# Editing a minibinder against a DUF4440 domain-containing protein

The target is a DUF4440 domain-containing protein from a Candidatus Melainabacteria bacterium.

Target sequence: MDTTTVQYEIQVLEDKLVEAELRPDPNFFQTYLDDNAIMVNEGNAAMMKDKVVAAHQPGAGPKFTRVEMFDMQIIDHGTAAVVVCNGEYEMPGKTHKLKFTRTWVKKPEGWRIVSGTVA

Starting binder, 77 residues: SDELLARLEAVYNDPAIPDFLKFWVQFFIRAYLEGEEEGEEGEEGEEADRELAAAFDEWLANAPPEYREDLRRALGQ

Computed backbone of the complex, before any changes:
């Protein structure tokens, strides 16, 4: 199967997201989260963009030694794309395994994440 | 150990701790529970728990300054 332009563009952004989780890099989230983005994590209140950016400031989260996303599916909807993947976040002595969804929407300024879930 | 989980839950359940920090505390809780579920026991399990506890202590030490007092209070310190 040939990769669509949308799938290629979103894969590039998803690779940048992995790096932004690892460093961490709050500027990625400041840029690529839509102003009305909402993130839902099991057991926690939903977070809007400002809280997601805050969560990625240096020192807000644990120091990860590795962040990896795999089994990624990028479903092309034209001006939107849905991503489903598995993730592994490694801390000293422990690896945490997660499942993600993210919805990207193409805005005049480029692709933006409008929602996501973590499980 | 039960001490680590108790500390994690104390922070997670404290209403003064903001949700974005609780998001990260959940990472520690899930990492601990995943280790228990996979049957990490004996010296290997104790070492993994010790390393996770050290990672949590490092996280507490490096938390954003405006929340450090709340975190200490949640832990009864």
């Amino acid at each position: 199967m040939d990769t669509t332009t949308v799938q290629y563009e979103i894969q590039v952004l998803e690779d940048k997201l992995v790096e932004a989780e690892l460093r961490p890099d709050p500027n990625f989230f400041q840029t690529y989260l839509d102003d009305n983005a909402i993130m839902v994590n099991e057991g926690n209140a939903a977070m809007m963009k400002d809280k997601v950016v805050a969560a990625h400031q240096p020192g807000a989260g644990p120091k990860f030694t590795r962040v990896e996303m795999f089994d990624m599916q990028i479903i092309d909807h034209g001006t939107a794309a849905v991503v489903v993947c598995n993730g592994e976040y490694e801390m000293p002595g422990k690896t945490h395994k997660l499942k993600f969804t993210r919805t990207w929407v193409k805005k005049p300024e480029g692709w933006r994440i409008v929602s996501g879930t973590v499980a | 150990s039960d001490e680590l989980l108790a500390r994690l839950e104390a922070v997670y359940n404290d209403p003064a701790i903001p949700d974005f920090l609780k998001f990260w505390v959940q990472f520690f809780i899930r990492a601990y529970l995943e280790g228990e579920e996979e049957g990490e026991e004996g010296e290997e399990g104790e070492e993994a728990d010790r390393e996770l506890a050290a990672a949590f202590d490092e996280w507490l030490a490096n938390a954003p300054p405006e929340y450090r007092e709340d975190l200490r209070r949640a832990l009864g310190q």

The site spans target residues N41 to M47, a helix and loop from K51 to F64, and the strands and turn from Y89 to L98. The binder meets it mainly through helices 2 and 3. Every structure and binding outcome here is computed rather than measured.

Each candidate is compared with its parent, the best design so far, and edits carry forward only where stated.

## The target's loops and the face of helix 2

As a result of N to Y at position 62, predicted affinity decreases. Either side chain on helix 3 only grazes target G59, so the contacts do not explain the drop.

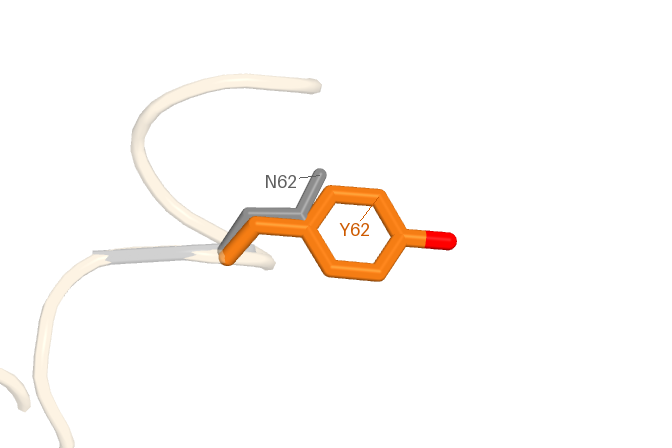
N to Y at position 62, with the old side chain gray and the new orange; target residues, blue in other close-ups, are too distant to draw. These views use one predicted model apiece and draw its polar contacts as dashes; the description keeps to bonds found in a majority of the models.

The predicted binding call for L to Y at position 21, F to Y at 27 and L to R at 52 is a loss. Binder Y27 keeps target H96 and L98 but leaves F64 and Y89, perhaps because a hydroxyl suits that hydrophobic patch poorly. Binder Y21 also loosens from target A60, and position 52 trades target K94 for G93.

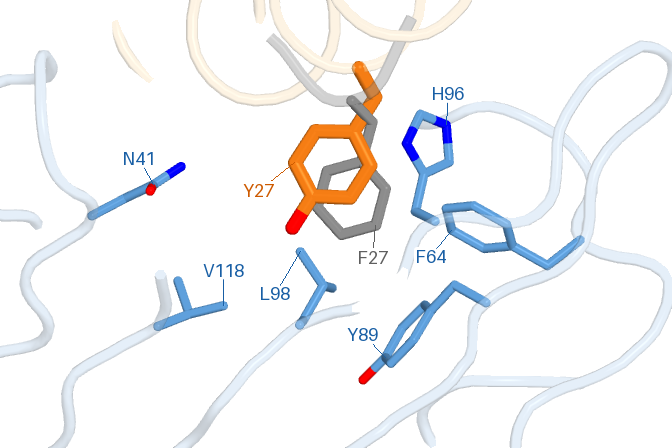
F to Y at position 27, with target F64, Y89, H96 and L98.

The binder receives F to R at position 20, R to I at 30 and A to K at 31. The predicted outcome is a steep decline, with no reliable placement on the target. Charges replace nonpolar groups that lie against target A54, A55 and K94, a possible cause.

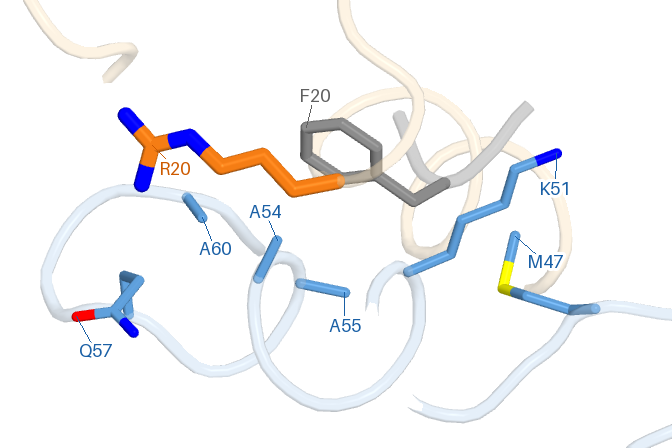
F to R at position 20, with target K51, A54 and A55.

Following Q to N at position 26, the complex shows improved predicted binding, and this candidate becomes the parent. The shorter amide gives up hydrogen bonds to target N44 and the E42 backbone. Elsewhere, binder A48 and D49 engage target K94, and binder E34 packs against target H96, so the helices may settle more favorably.

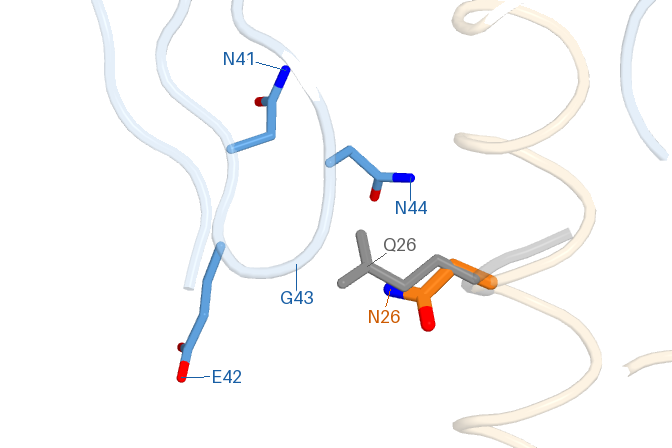
Q to N at position 26, with target E42 and N44.

Combining F to L at position 20, N to V at 26 and F to P at 28 seems to diminish predicted affinity sharply. Binder L20 still covers target A54 and A55, but position 28 loses target P62, and binder L21 and W24 lose target A60. Proline, lacking a backbone NH, may distort helix 2.

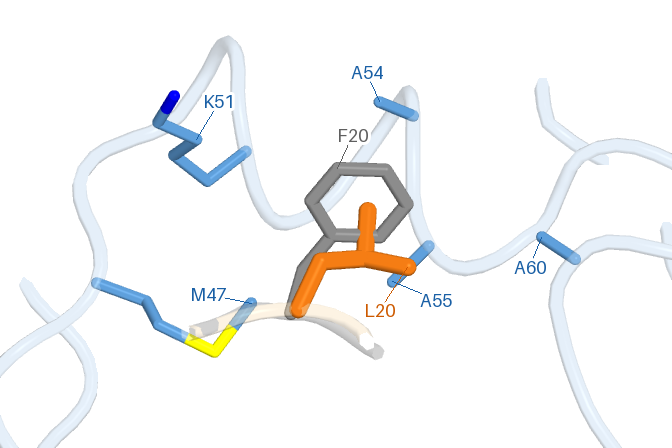
F to L at position 20, with target A54 and A55.

## Around target K94 and the aromatic patch

In this model, D to A at position 14, A to M at 31 and A to D at 48 appear to leave the binder about as good at binding. Binder M31 adds target M91 and H96, while position 48 withdraws from target K94 and position 14 stays off the interface. Links to target K97 disappear, so gains and losses may cancel.

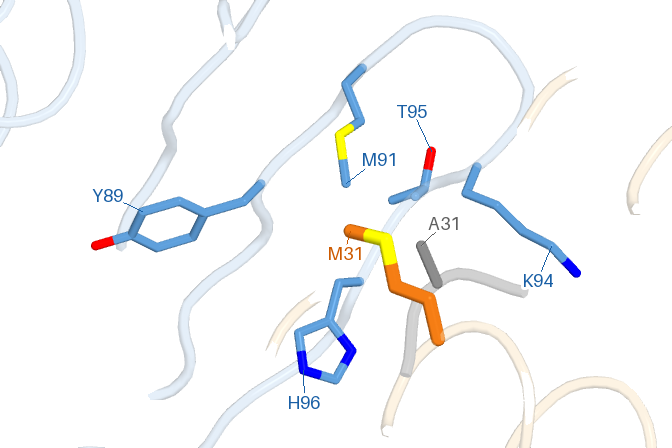
A to M at position 31, with target M91, K94 and H96.

As a result of R to S at position 30, Y to L at 32 and L to F at 52, predicted affinity increases, giving a new parent. Partners are unchanged: position 30 meets target H96, 32 skims target K94, and 52 rests on target M91 and K94. A phenyl ring may cover those long side chains better, though its effect is not isolated.

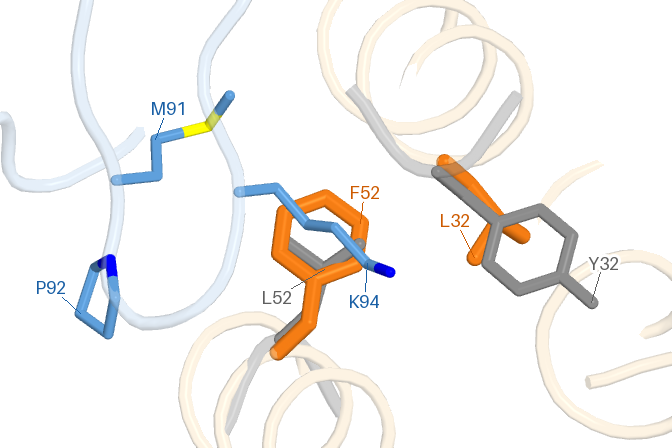
L to F at position 52 and Y to L at 32, with target M91, P92 and K94.

The computed binding call for Y to L at position 12, W to Y at 24 and A to F at 31 is a large loss. Leucine cannot supply helix 1's hydrogen bond to the target G43 backbone, whereas binder Y24 retains tryptophan's partners. Binder F31 reaches widely across the target strands and may crowd them, as binder E40 loses its salt bridge to target K94.

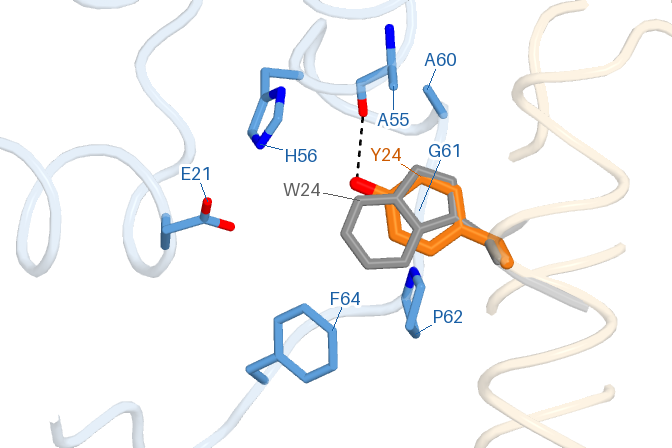
W to Y at position 24, with target A55, P62 and F64.

The binder receives L to F at position 8, F to Y at 23 and D to N at 49. The predicted outcome is an improvement, and all three carry forward. Position 8 has no stable target contact, 23 keeps target N41 and M47, and 49 exchanges its salt bridge to target K94 for a hydrogen bond. Binder Y12 gains a hydrogen bond to target N44, and binder W24 reaches target H56.

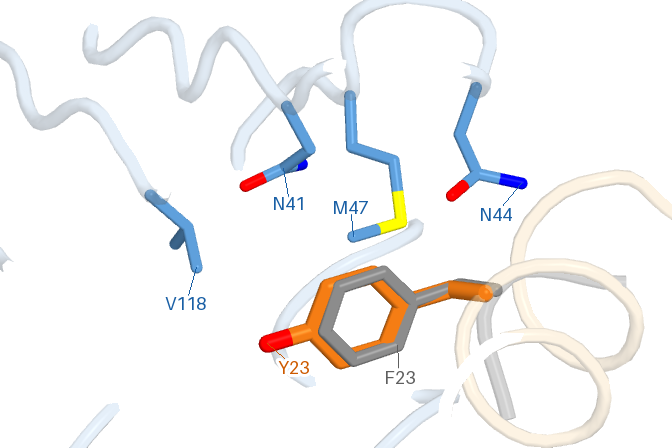
F to Y at position 23, with target N41, N44 and M47.

Following F to W at position 27, the modelled complex shows impaired binding. The indole gains target M91 but loses L98, and binder Y12 releases target N44. This patch appears better sized for a phenyl ring.

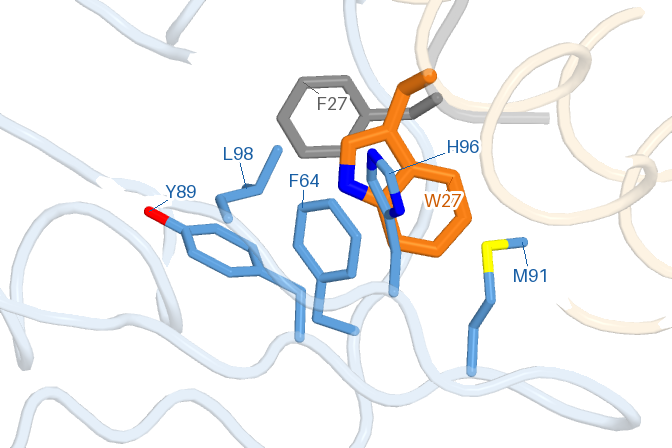
F to W at position 27, with target F64, Y89, M91 and L98.

## The polar rim

Combining E to K at position 40, A to S at 48 and A to I at 55 seems to diminish predicted affinity. Reversing the loop's charge removes its salt bridge to target K94, a plausible cost. Binder S48 loosens from target G93, while binder I55 keeps target P92.

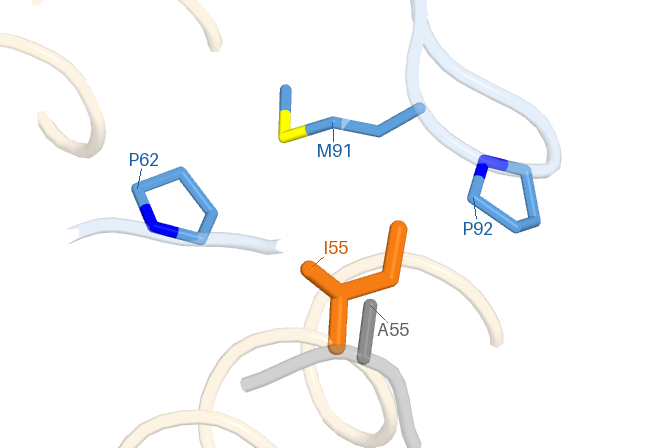
A to I at position 55, with target P62, M91 and P92.

In this model, Y to H at position 12, D to L at 19 and E to Q at 40 appear to leave the binder much worse at binding. The shorter histidine loses the hydrogen bonds to target G43 and N44. Binder Q40 hydrogen-bonds to target G93 and K94 but forfeits the charge pairing. Extra packing of binder L19 on target M47 apparently cannot compensate.

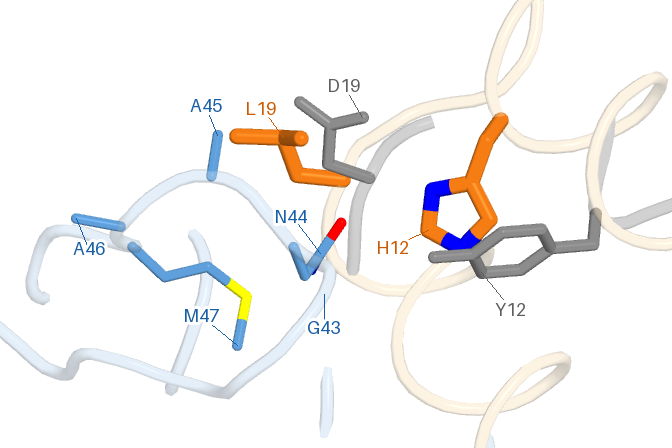
D to L at position 19 and Y to H at 12, with target G43, N44, A45 and M47.

As a result of E to W at position 34, predicted affinity decreases. Glutamate hydrogen-bonds to target H96 and the K97 backbone, whereas tryptophan only leans on K97, which also loses its salt bridge with binder E38. This strand seems to prefer a hydrogen-bond acceptor to bulk.

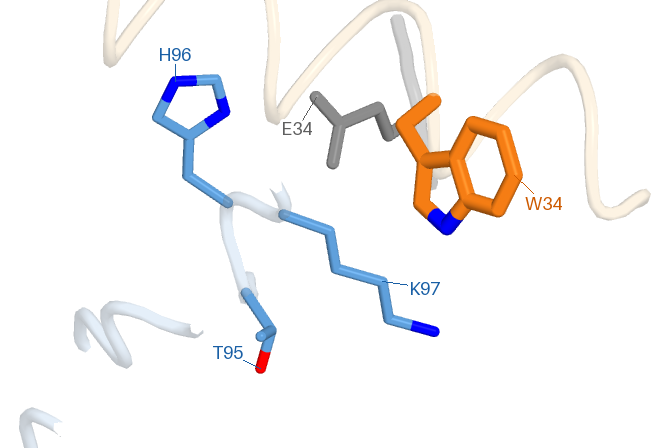
E to W at position 34, with target T95, H96 and K97.

## The helix 2 rings and their neighbors

The predicted binding call for F to Y at position 20 is a large loss. The ring trades target K51 for A60, and contacts with target A45, H56 and G59 vanish elsewhere. Accommodating a hydroxyl near the nonpolar target A54 and A55 may shift the binder.

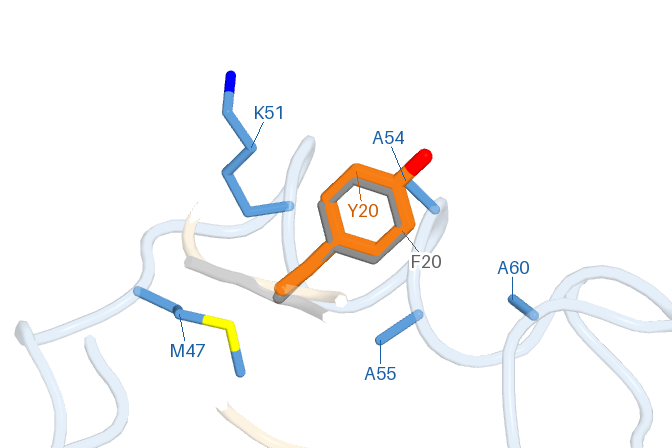
F to Y at position 20, with target K51, A54, A55 and A60.

The binder receives Y to F at position 23, a reversion. The predicted outcome is essentially no change, so the parent keeps tyrosine. Both rings lie against target N41 and M47. The hydroxyl looks dispensable, suggesting that the earlier gain owes more to position 8 or 49.

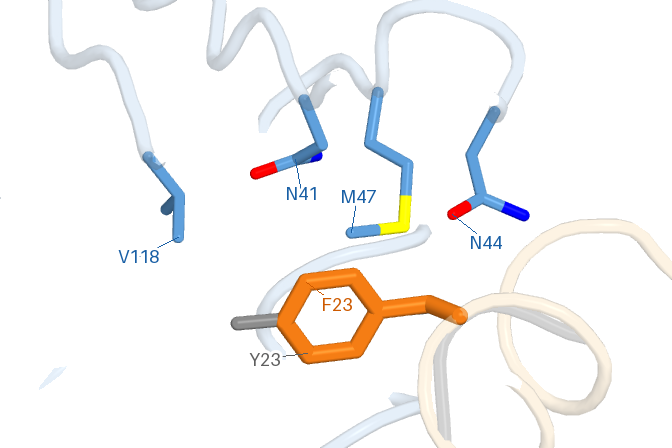
Y to F at position 23, with target N41 and M47.

Following F to L at position 28, N to D at 49 and A to D at 63, the modelled complex shows severely impaired binding. None of the new residues holds a target contact. Packing on target P62 and M91 goes, as does the hydrogen bond to target K94. Leucine may be too short to span the gap that the ring fills.

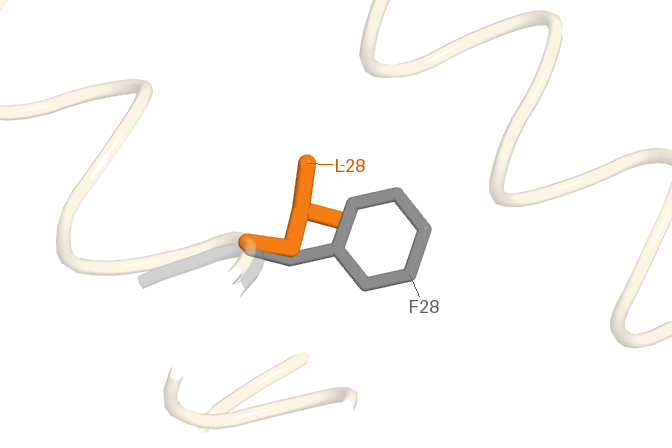
F to L at position 28, with the parent laid onto the new pose and no target residue near enough to draw.

Combining F to H at position 28, A to P at 31 and F to D at 52 seems to diminish predicted affinity greatly. No trustworthy complex emerges, so the new contacts are unknown. Both phenyl rings on target M91 give way to polar groups and proline enters helix 2, any of which could be disruptive.

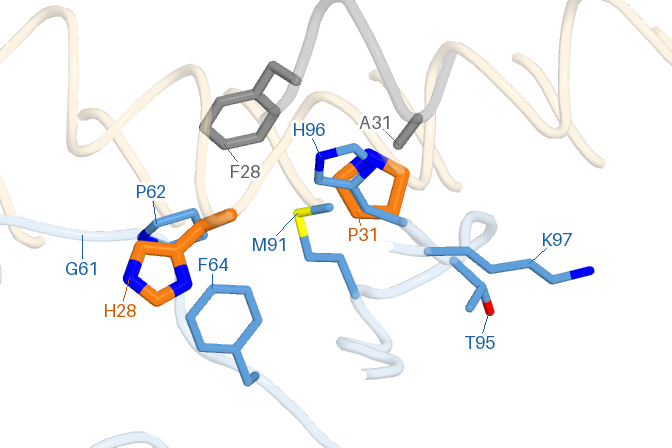
F to H at position 28 and A to P at 31, laid onto the parent's pose, with target P62, M91 and H96.

In this model, L to F at position 21, E to V at 51 and E to D at 58 appear to leave the binder worse at binding. Binder V51 adds target P92, and binder D58 forms a salt bridge with target K63. However, binder F21 only brushes target A60, and packing on target A45, K51 and G59 is lost, perhaps outweighing those additions.

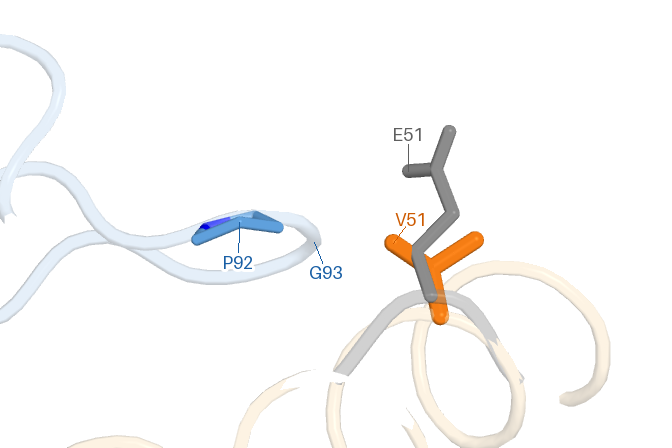
E to V at position 51, with target P92 and G93.

As a result of L to V at position 32, predicted affinity roughly holds, and the parent stays. Valine packs against target K94, which leucine only skims. Binder F20 loses target K51 and binder A31 loses target H96, possibly an even trade.

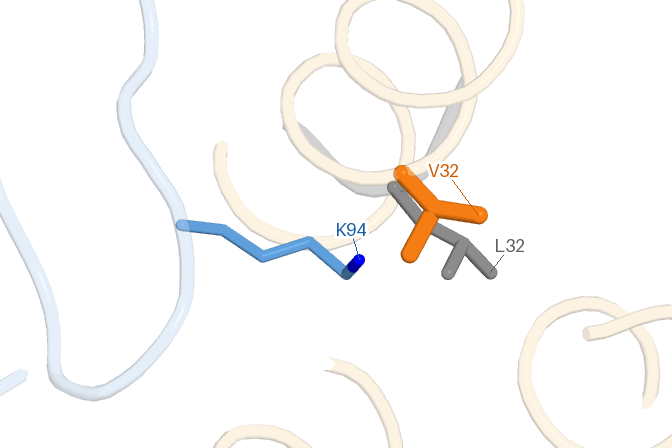
L to V at position 32, with target K94.

## The interface as a whole

The best design carries Q to N at position 26, R to S at 30, Y to L at 32, L to F at 52, L to F at 8, F to Y at 23 and D to N at 49. It is predicted to bind far better than the start, with a confidently modelled interface.

Final sequence: SDELLARFEAVYNDPAIPDFLKYWVNFFISALLEGEEEGEEGEEGEEANREFAAAFDEWLANAPPEYREDLRRALGQ

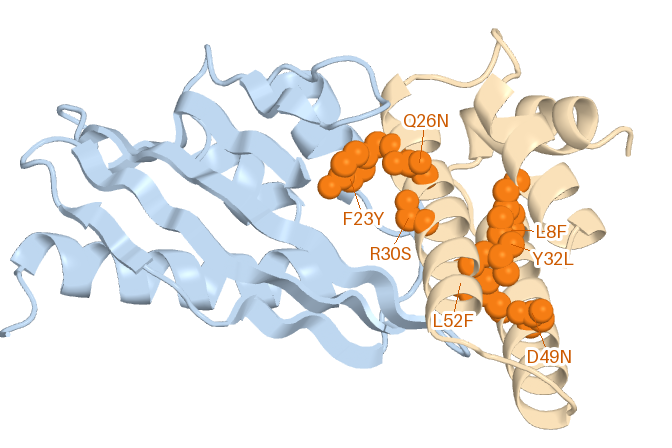
The final complex, with the target pale blue, the binder pale orange and side chains that differ from the start as orange spheres.

The predictions favor an aromatic face on binder helix 2. Phenylalanine beats tyrosine at position 20 and tryptophan at 27, while either F or Y serves at 23. Binder W24 and F28 cover target P62, and binder F52 rests on target M91, although these positions are tested only in combined edits.

Around that core, they favor the shorter asparagine at position 26 and glutamate at 34. With less certainty, they favor binder Y12 for hydrogen bonds to target G43 and N44, and binder E40 and N49 as partners for target K94.

They disfavor candidates that put proline in helix 2, replace core rings with smaller or charged residues, or remove the negative charge at position 40. Extra bulk alone is no reliable route to better predicted binding, especially when it displaces existing packing or hydrogen bonds.